A methionine on a surface loop was the landmark of this site on gamma-glutamylcyclotransferase from a Planctomycetota bacterium. The starting design, a 90-residue minibinder, gathered nonpolar side chains around it, laying helices 1 and 3 against the enzyme and extending its C-terminal tail into a more polar recess.

Target sequence: MELYFAYGSNLWTGQMHRRCPSTKVEAVAALQGYRLWFPVQSQRWGGGVASIAEDADSRVEGVLYRISWGDLKEMDRYEGVHVGMYRRVEVPVHVQEEVNSAWTYISRVDEGAPFPTTGDYIGTILRGAIEHGLSEGWIRFLKDFPVRDQRADP

Starting binder: SEERLRRKFYEHLKRFLKSLQKLDANSGGLSDADKRETKSLISEVKKLIAIIEEYIRKGRPALPASVRQRVAAALARVMTFFAYLYGIDH

Modelled complex:
């Protein structure tokens, strides 16, 4: 069994269990030295979706799932690892005072302008953040995050 | 640095080219529109790789702004296409 740090739409267990039904929430966690940003355009969500980038003065909150290697390989497919979209990396996350090594996914794009994200996407992250009881500061950050809900008719 | 950015763009374009070429070779499940987009992306990515290789060969540390913008746009096009095809929505 492995540890998987989720900070995007998989933070919400409703979506995570749809993808990997056998995963279990282990703990809430934080990753120091990274910031949330939106380098990937998603047609499904209608806007930018999350990654994280190094930023010494920032941190990202999320959740640790206990996940099998088989489910982690399935996550690689969802994240487009084999086609060069995201890369699976190990990061040191904090659970209270302890540091744990966990897998996460980071976009291979680390430069350029971000895409505007949507209320539906941020709302999914926020739903997970509230579900797991992430910090009040992180929940406020998500609630206040700028969104652009563009509905272009074909 | 400018050279670091050039190297990252070059490696990313090459990685996407390999992925696009594999997709093109195994395109039986794609719609006609998706097959055309795959080939269009291969063509643009190959052109940009050739441009970057010329700058590397000449020892230039940076790409012109117009080339950087075109590369960023092409990478974004591929990312958007792959997110659509493979349901990548992180």
């Amino acid at each position: 069994m492995e540890l998987y740090f989720a900070y995007g739409s998989n933070l919400w267990t409703g979506q995570m269990h749809r993808r990997c039904p056998s995963t279990k929430v282990e703990a809430v966690a934080a990753l120091q030295g990274y910031r949330l940003w939106f380098p990937v355009q998603s047609q499904r969500w209608g806007g930018g979706v999350a990654s994280i980038a190094e930023d010494a003065d920032s941190r990202v909150e999320g959740v640790l799932y206990r996940i099998s290697w088989g489910d982690l390989k399935e996550m690689d497919r969802y994240e487009g690892v084999h086609v060069g979209m995201y890369r699976r990396v190990e990061v040191p996350v904090h659970v209270q005072e302890e540091v744990n090594s966990a897998w996460t996914y980071i976009s291979r794009v680390d430069e350029g302008a971000p895409f505007p994200t949507t209320g539906d996407y941020i709302g999914t992250i926020l739903r997970g953040a509230i579900e797991h009881g992430l910090s009040e500061g992180w929940i406020r950050f998500l609630k206040d995050f700028p969104v652009r809900d563009q509905r272009a008719d074909p | 640095s400018e050279e670091r950015l050039r190297r990252k763009f070059y490696e990313h374009l090459k990685r996407f080219l390999k992925s696009l070429q594999k997709l093109d070779a195994n395109s039986g499940g794609l719609s006609d529109a998706d097959k055309r987009e795959t080939k269009s992306l291969i063509s643009e990515v190959k052109k940009l790789i050739a441009i970057i290789e010329e700058y590397i060969r000449k020892g230039r540390p940076a790409l012109p702004a117009s080339v950087r913008q075109r590369v960023a746009a092409a990478l974004a096009r591929v990312m958007t296409f792959f997110a659509y095809l493979y349901g990548i929505d992180h």

All structures and effects were computed rather than measured, with each effect drawn from a comparison of predicted interfaces. Every round applied one edit to the best design so far, called the template.

## Round 1: S19L

Binder S19, in helix 1, rested against target V83 and hydrogen-bonded to its backbone. The predicted effect of S19L on binding, judged against the template, was a reduction. The variant could not be placed reliably on the target. Leucine has no hydroxyl to offer the backbone, and its bulk may also have crowded the loop.

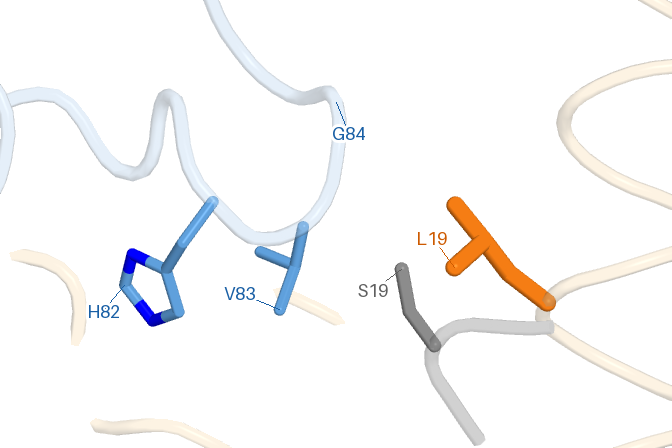
S19L beside target H82, V83 and G84, with the old side chain in gray, the new one in orange and target residues in blue. In every panel, a dashed line is a polar contact in that particular model; only those that persist from model to model count as bonds in the text.

## Round 2: K8R

Binder K8, also in helix 1, formed a salt bridge with target D110. The best guess from the models was that K8R left binding about unchanged, and lysine stayed. Arginine paired with both D110 and E111 and lay against the latter, but a positive charge near these acids was perhaps all the position needed.

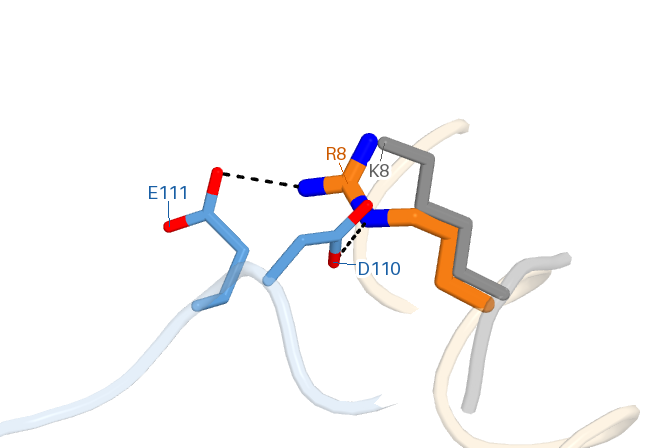
K8R with target D110 and E111.

## Round 3: I88L

In the binder's tail, I88 nestled among target E79, G80, M85 and Y86. Carrying I88L, the modelled complex appeared less stable than the template. No dependable binding arrangement emerged. Since leucine matches isoleucine in size but branches farther from the backbone, the niche was probably selective for shape.

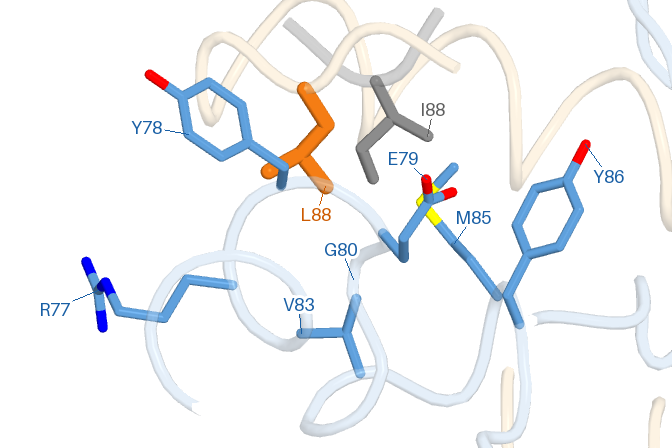
I88L among target E79, G80, M85, Y86 and their neighbours.

## Round 4: K8Y

The edit K8Y put a neutral aromatic ring in place of the lysine that paired with target D110. This variant's predicted binding was weaker than the template's. Its placement was uncertain, but the tolerance of arginine here suggested that the lost charge was responsible.

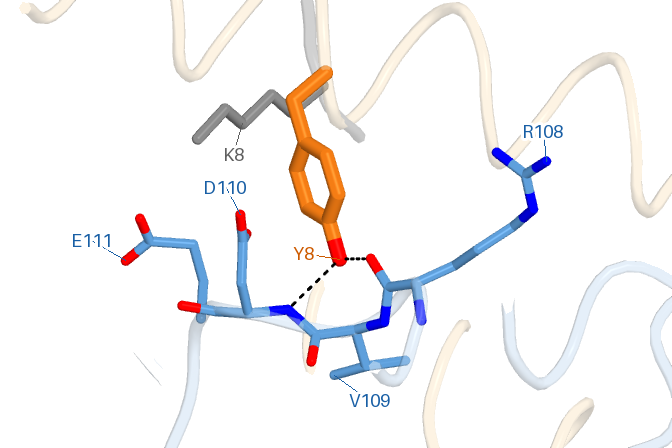
K8Y near target R108, V109, D110 and E111.

## Round 5: A76R

Binder A76, in helix 3, only grazed target F115. Given A76R, the binder was expected to bind better, and this design became the template. Arginine lay against F115 and hydrogen-bonded to the backbone of target A113, while binder M79 lost touch with target V40. The longer side chain apparently reached a loop that alanine had left almost unused.

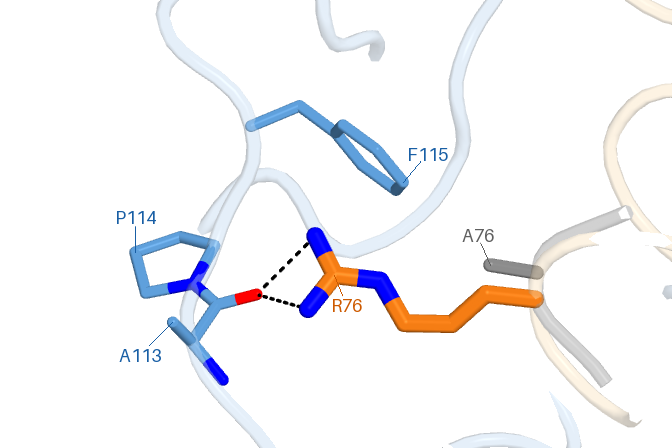
A76R with target A113, P114 and F115.

## Round 6: F82L

Binder F82, in helix 3, leaned on target V83 and M85. The computed effect of F82L on binding was a large improvement, and the edit was carried forward.

Leucine kept only the M85 contact. In helix 1, binder K8 gained packing and a salt bridge with target E111, and binder H12 gained a hydrogen bond to it. Meanwhile H12 left target R108, and binder R15 left target G84. The smaller side chain may have let the whole binder settle into a better position.

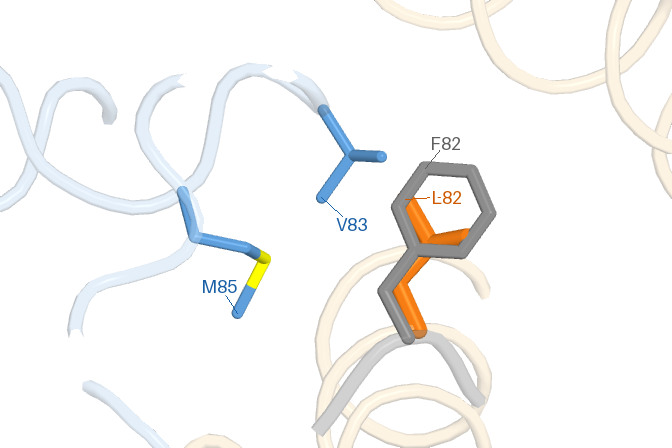
F82L beside target V83 and M85.

## Round 7: M79L

Binder M79 reached from helix 3 to target M85 and V109. The forecast was that M79L greatly weakened binding, so methionine remained. No trustworthy pose was found. Leucine is also nonpolar, but its shorter, branched shape may not have fitted where a flexible chain did.

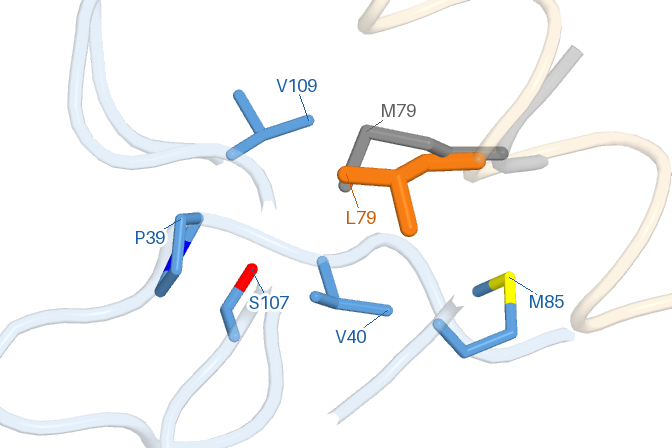
M79L among target P39, V40, M85, S107 and V109.

## Round 8: S19L

The edit S19L recurred on the newer template, where serine still touched target V83 and bonded to its backbone. With leucine, the predicted complex appeared far less stable than the template. Again the binder had no reliable placement, suggesting that the intervening edits had not relieved the need for serine.

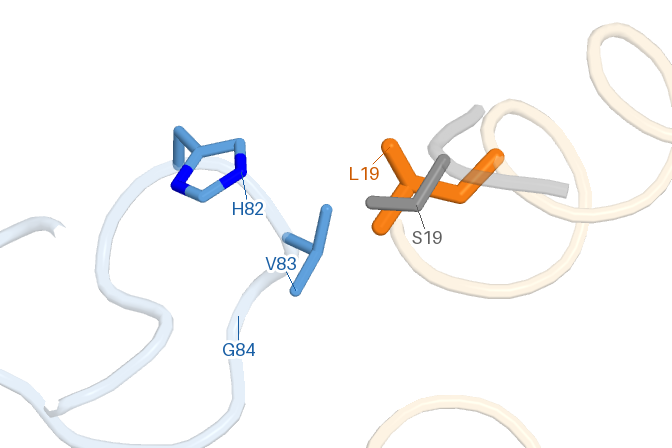
S19L with target H82, V83 and G84.

## Round 9: H12L

Binder H12, in helix 1, touched target V109 and hydrogen-bonded to E111. The H12L variant's computed binding was far weaker than the template's. Leucine made neither contact and touched target R108 instead. Binder K8 left E111 and lay against D110, while binder F16 parted from target M85. The histidine's hydrogen bond had probably helped hold this helix in register.

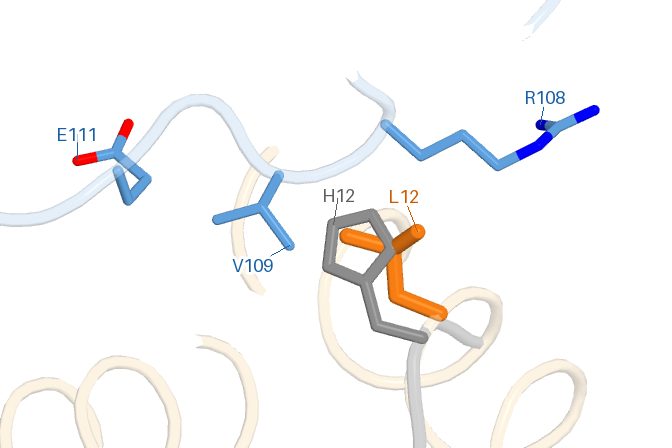
H12L beside target R108, V109 and E111.

## Round 10: S19G

The edit S19G removed the side chain that met target V83 and its backbone. With glycine, the binder was predicted to bind far worse, and its position on the target was unresolved. Glycine can destabilize a helix, but losses with both a larger and a smaller residue pointed to the missing hydroxyl as the common cause.

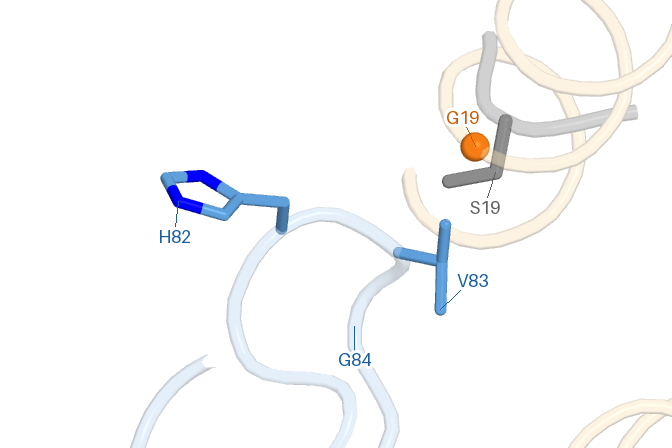
S19G with target H82, V83 and G84.

## Round 11: M79Q

The edit M79Q placed an amide where methionine touched target M85 and V109. Its modelled effect on binding was a large reduction. Glutamine kept those contacts and added target V40. However, binder L5 and K8 no longer packed against target E111, and binder H12 traded its bond to E111 for contact with R108. Burying a polar group among nonpolar neighbours likely cost more than the contacts returned.

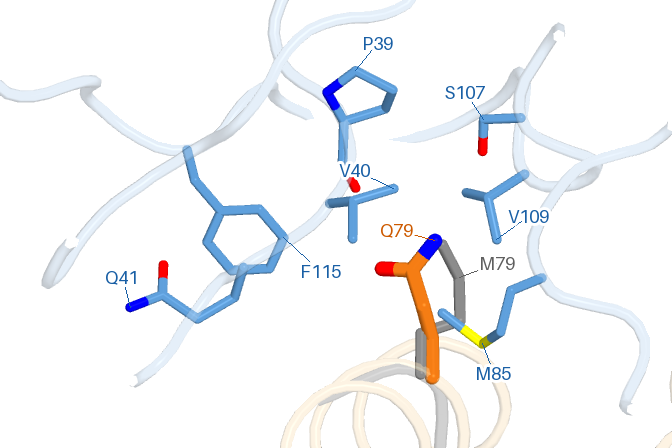
M79Q among target V40, M85, V109 and nearby residues.

## Round 12: H90N

The binder's terminal H90 hydrogen-bonded to target Y7 and E79 and lay against them, A50 and Y86, while its backbone bonded to target S9 and Y121. The expectation from the models was that H90N strengthened binding, and it joined the template.

Asparagine kept the bonds to Y7, S9 and Y121 and still touched E79 and Y86, but exchanged the E79 hydrogen bond for one to the backbone of A50. Neighbouring binder D89 now bonded to target W45 through its side chain instead of its backbone, and lost its packing against R44. The compact amide may have matched the recess's polar groups more comfortably.

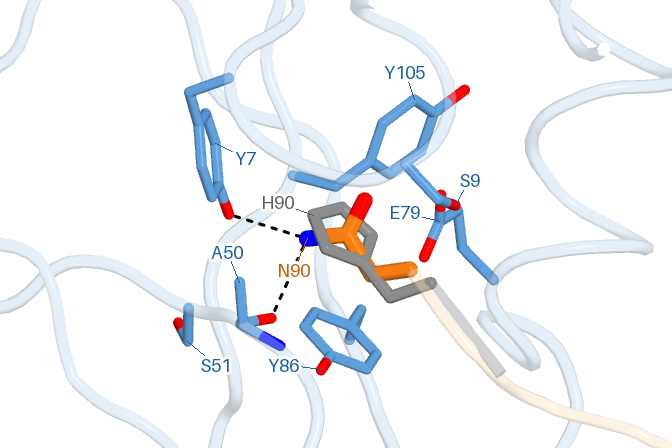
H90N among target Y7, S9, A50, E79 and Y86.

## Round 13: N90F

The edit N90F replaced the new asparagine, whose side chain bonded to target Y7 and the A50 backbone. Carrying phenylalanine, the computed complex appeared far less stable than the template. No convincing arrangement was obtained. A large ring unable to make those hydrogen bonds presumably suited the recess less than either histidine or asparagine.

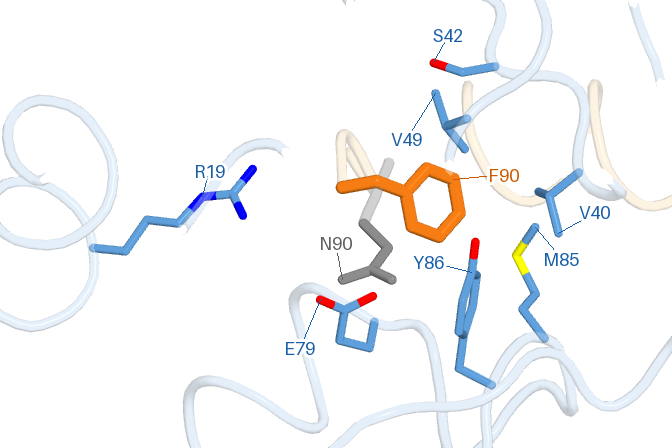
N90F with target R19, V40, S42, V49, E79, M85 and Y86.

## Round 14: F9Y

Binder F9, in helix 1, lay against target E111. For the F9Y variant, predicted binding was far weaker than the template's. The added hydroxyl hydrogen-bonded to E111, but binder H12 lost its own bond to that glutamate, and binder L5 and K8 lost their packing on it. Tyrosine seemed to compete for a partner that was already well engaged.

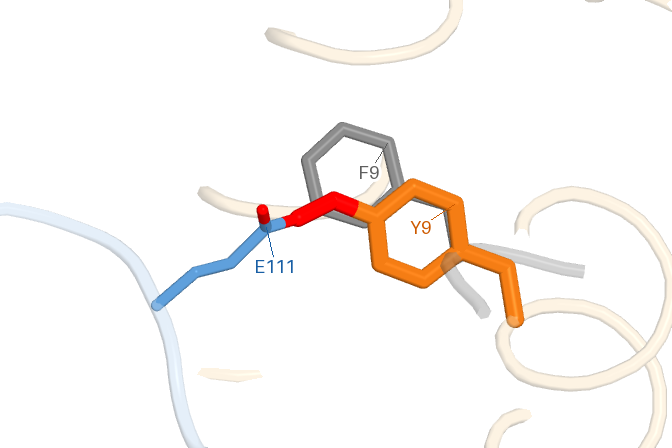
F9Y beside target E111.

## Round 15: G87A

Binder G87, in the loop after helix 3, only brushed target Y78. Given G87A, the binder was expected to bind much as before, and glycine was retained. Alanine made the same marginal contact, so its methyl group apparently found neither an obstacle nor a useful partner.

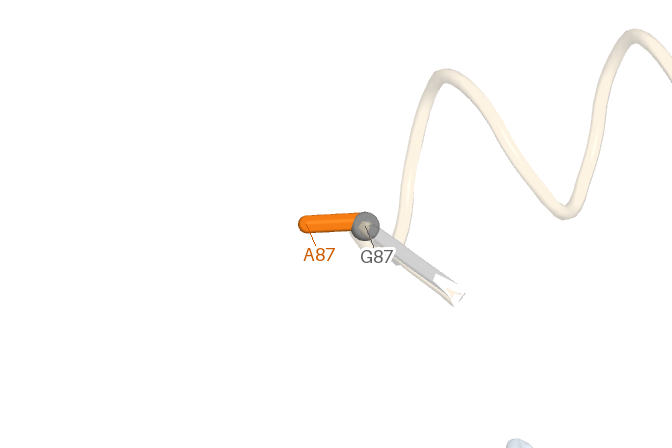
G87A, with no target residue close enough to be drawn.

## Round 16: Y86M

The binder's Y86, at the end of helix 3, rested on target H82 and V83. The predicted effect of Y86M was a large reduction in binding. Methionine held only V83. Farther away, binder K8 lost its packing on target E111, H12 its bond to E111, and F16 its contact with target V109. The broad ring may have braced the binder in a position that helix 1 depended on.

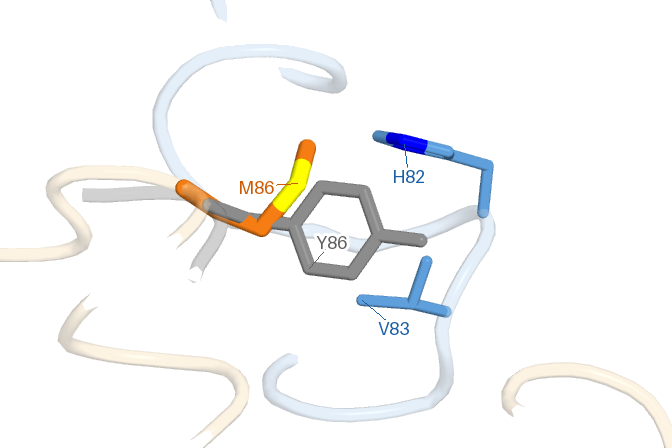
Y86M beside target H82 and V83.

## Round 17: A72L

Binder A72, in helix 3, had no consistent contact with the target. The models' estimate was that A72L strengthened binding, and the edit was kept. Leucine reached target E111, while binder L5 and K8 ceased to pack against it. Covering the glutamate's nonpolar stem from helix 3 may have been more favorable, and its polar bonds to binder K8 and H12 survived.

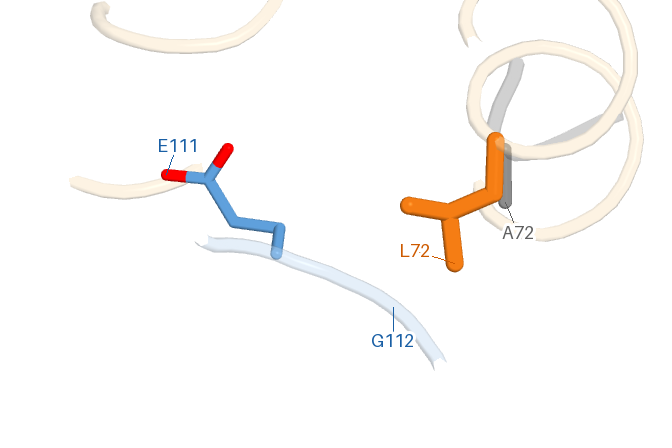
A72L with target E111 and G112.

## Round 18: R76K

Binder R76 lay against target F115 and bonded to the A113 backbone. Carrying R76K, the modelled complex appeared about as stable as the template, so arginine stayed. Lysine kept the F115 contact without the hydrogen bond, while binder R15 and L72 gained contacts with target G84 and G112, respectively. Reaching F115 may have mattered more than the bond, or the new contacts may have compensated.

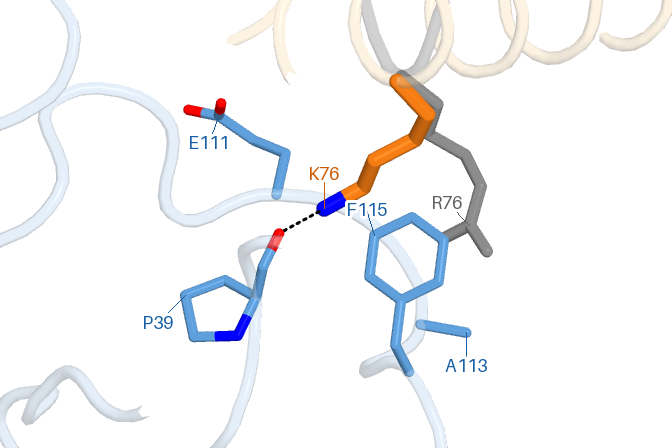
R76K near target P39, E111, A113 and F115.

## The resulting design

The best design combined A72L, A76R, F82L and H90N. It was predicted to bind far better than the starting design, with a confidently modelled interface.

Final binder: SEERLRRKFYEHLKRFLKSLQKLDANSGGLSDADKRETKSLISEVKKLIAIIEEYIRKGRPALPASVRQRVLAALRRVMTFLAYLYGIDN

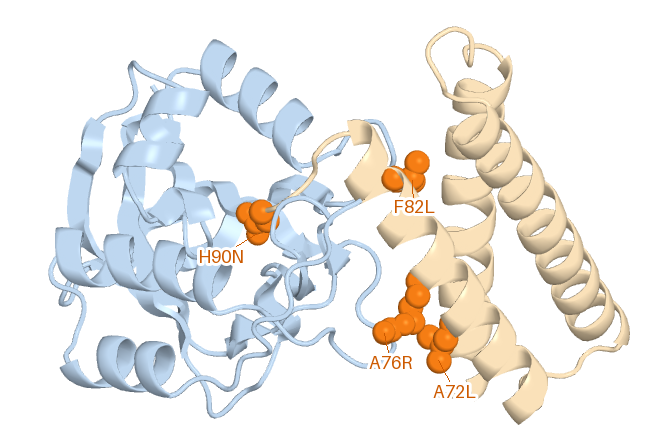
The whole final complex, with the target in pale blue, the binder in pale orange and the side chains that differ from the start as orange spheres.

## What the target wanted

Around target V83, M85 and V109, the predictions favored hydrophobic binder side chains of particular shapes: flexible methionine at 79, leucine in preference to phenylalanine at 82, a tyrosine ring at 86 and isoleucine at 88. They also favored small polar residues able to bond to the target's backbone, with serine at 19 and asparagine at 90. Beside the latter, binder D89 paired with target R19 and R44, although it was never varied.

Along the target loop from D110 to F115, the preferred binder offered a positive charge at 8, phenylalanine at 9, histidine at 12, leucine at 72 and a long arginine or lysine at 76. Position 87 accepted glycine or alanine.

The predictions argued against removing the polar groups at binder positions 8, 12, 19 and 90, placing an amide at 79, or treating leucine as interchangeable with methionine or isoleucine. They also disfavored an extra hydrogen bond from position 9, which came at the expense of the existing network around target E111.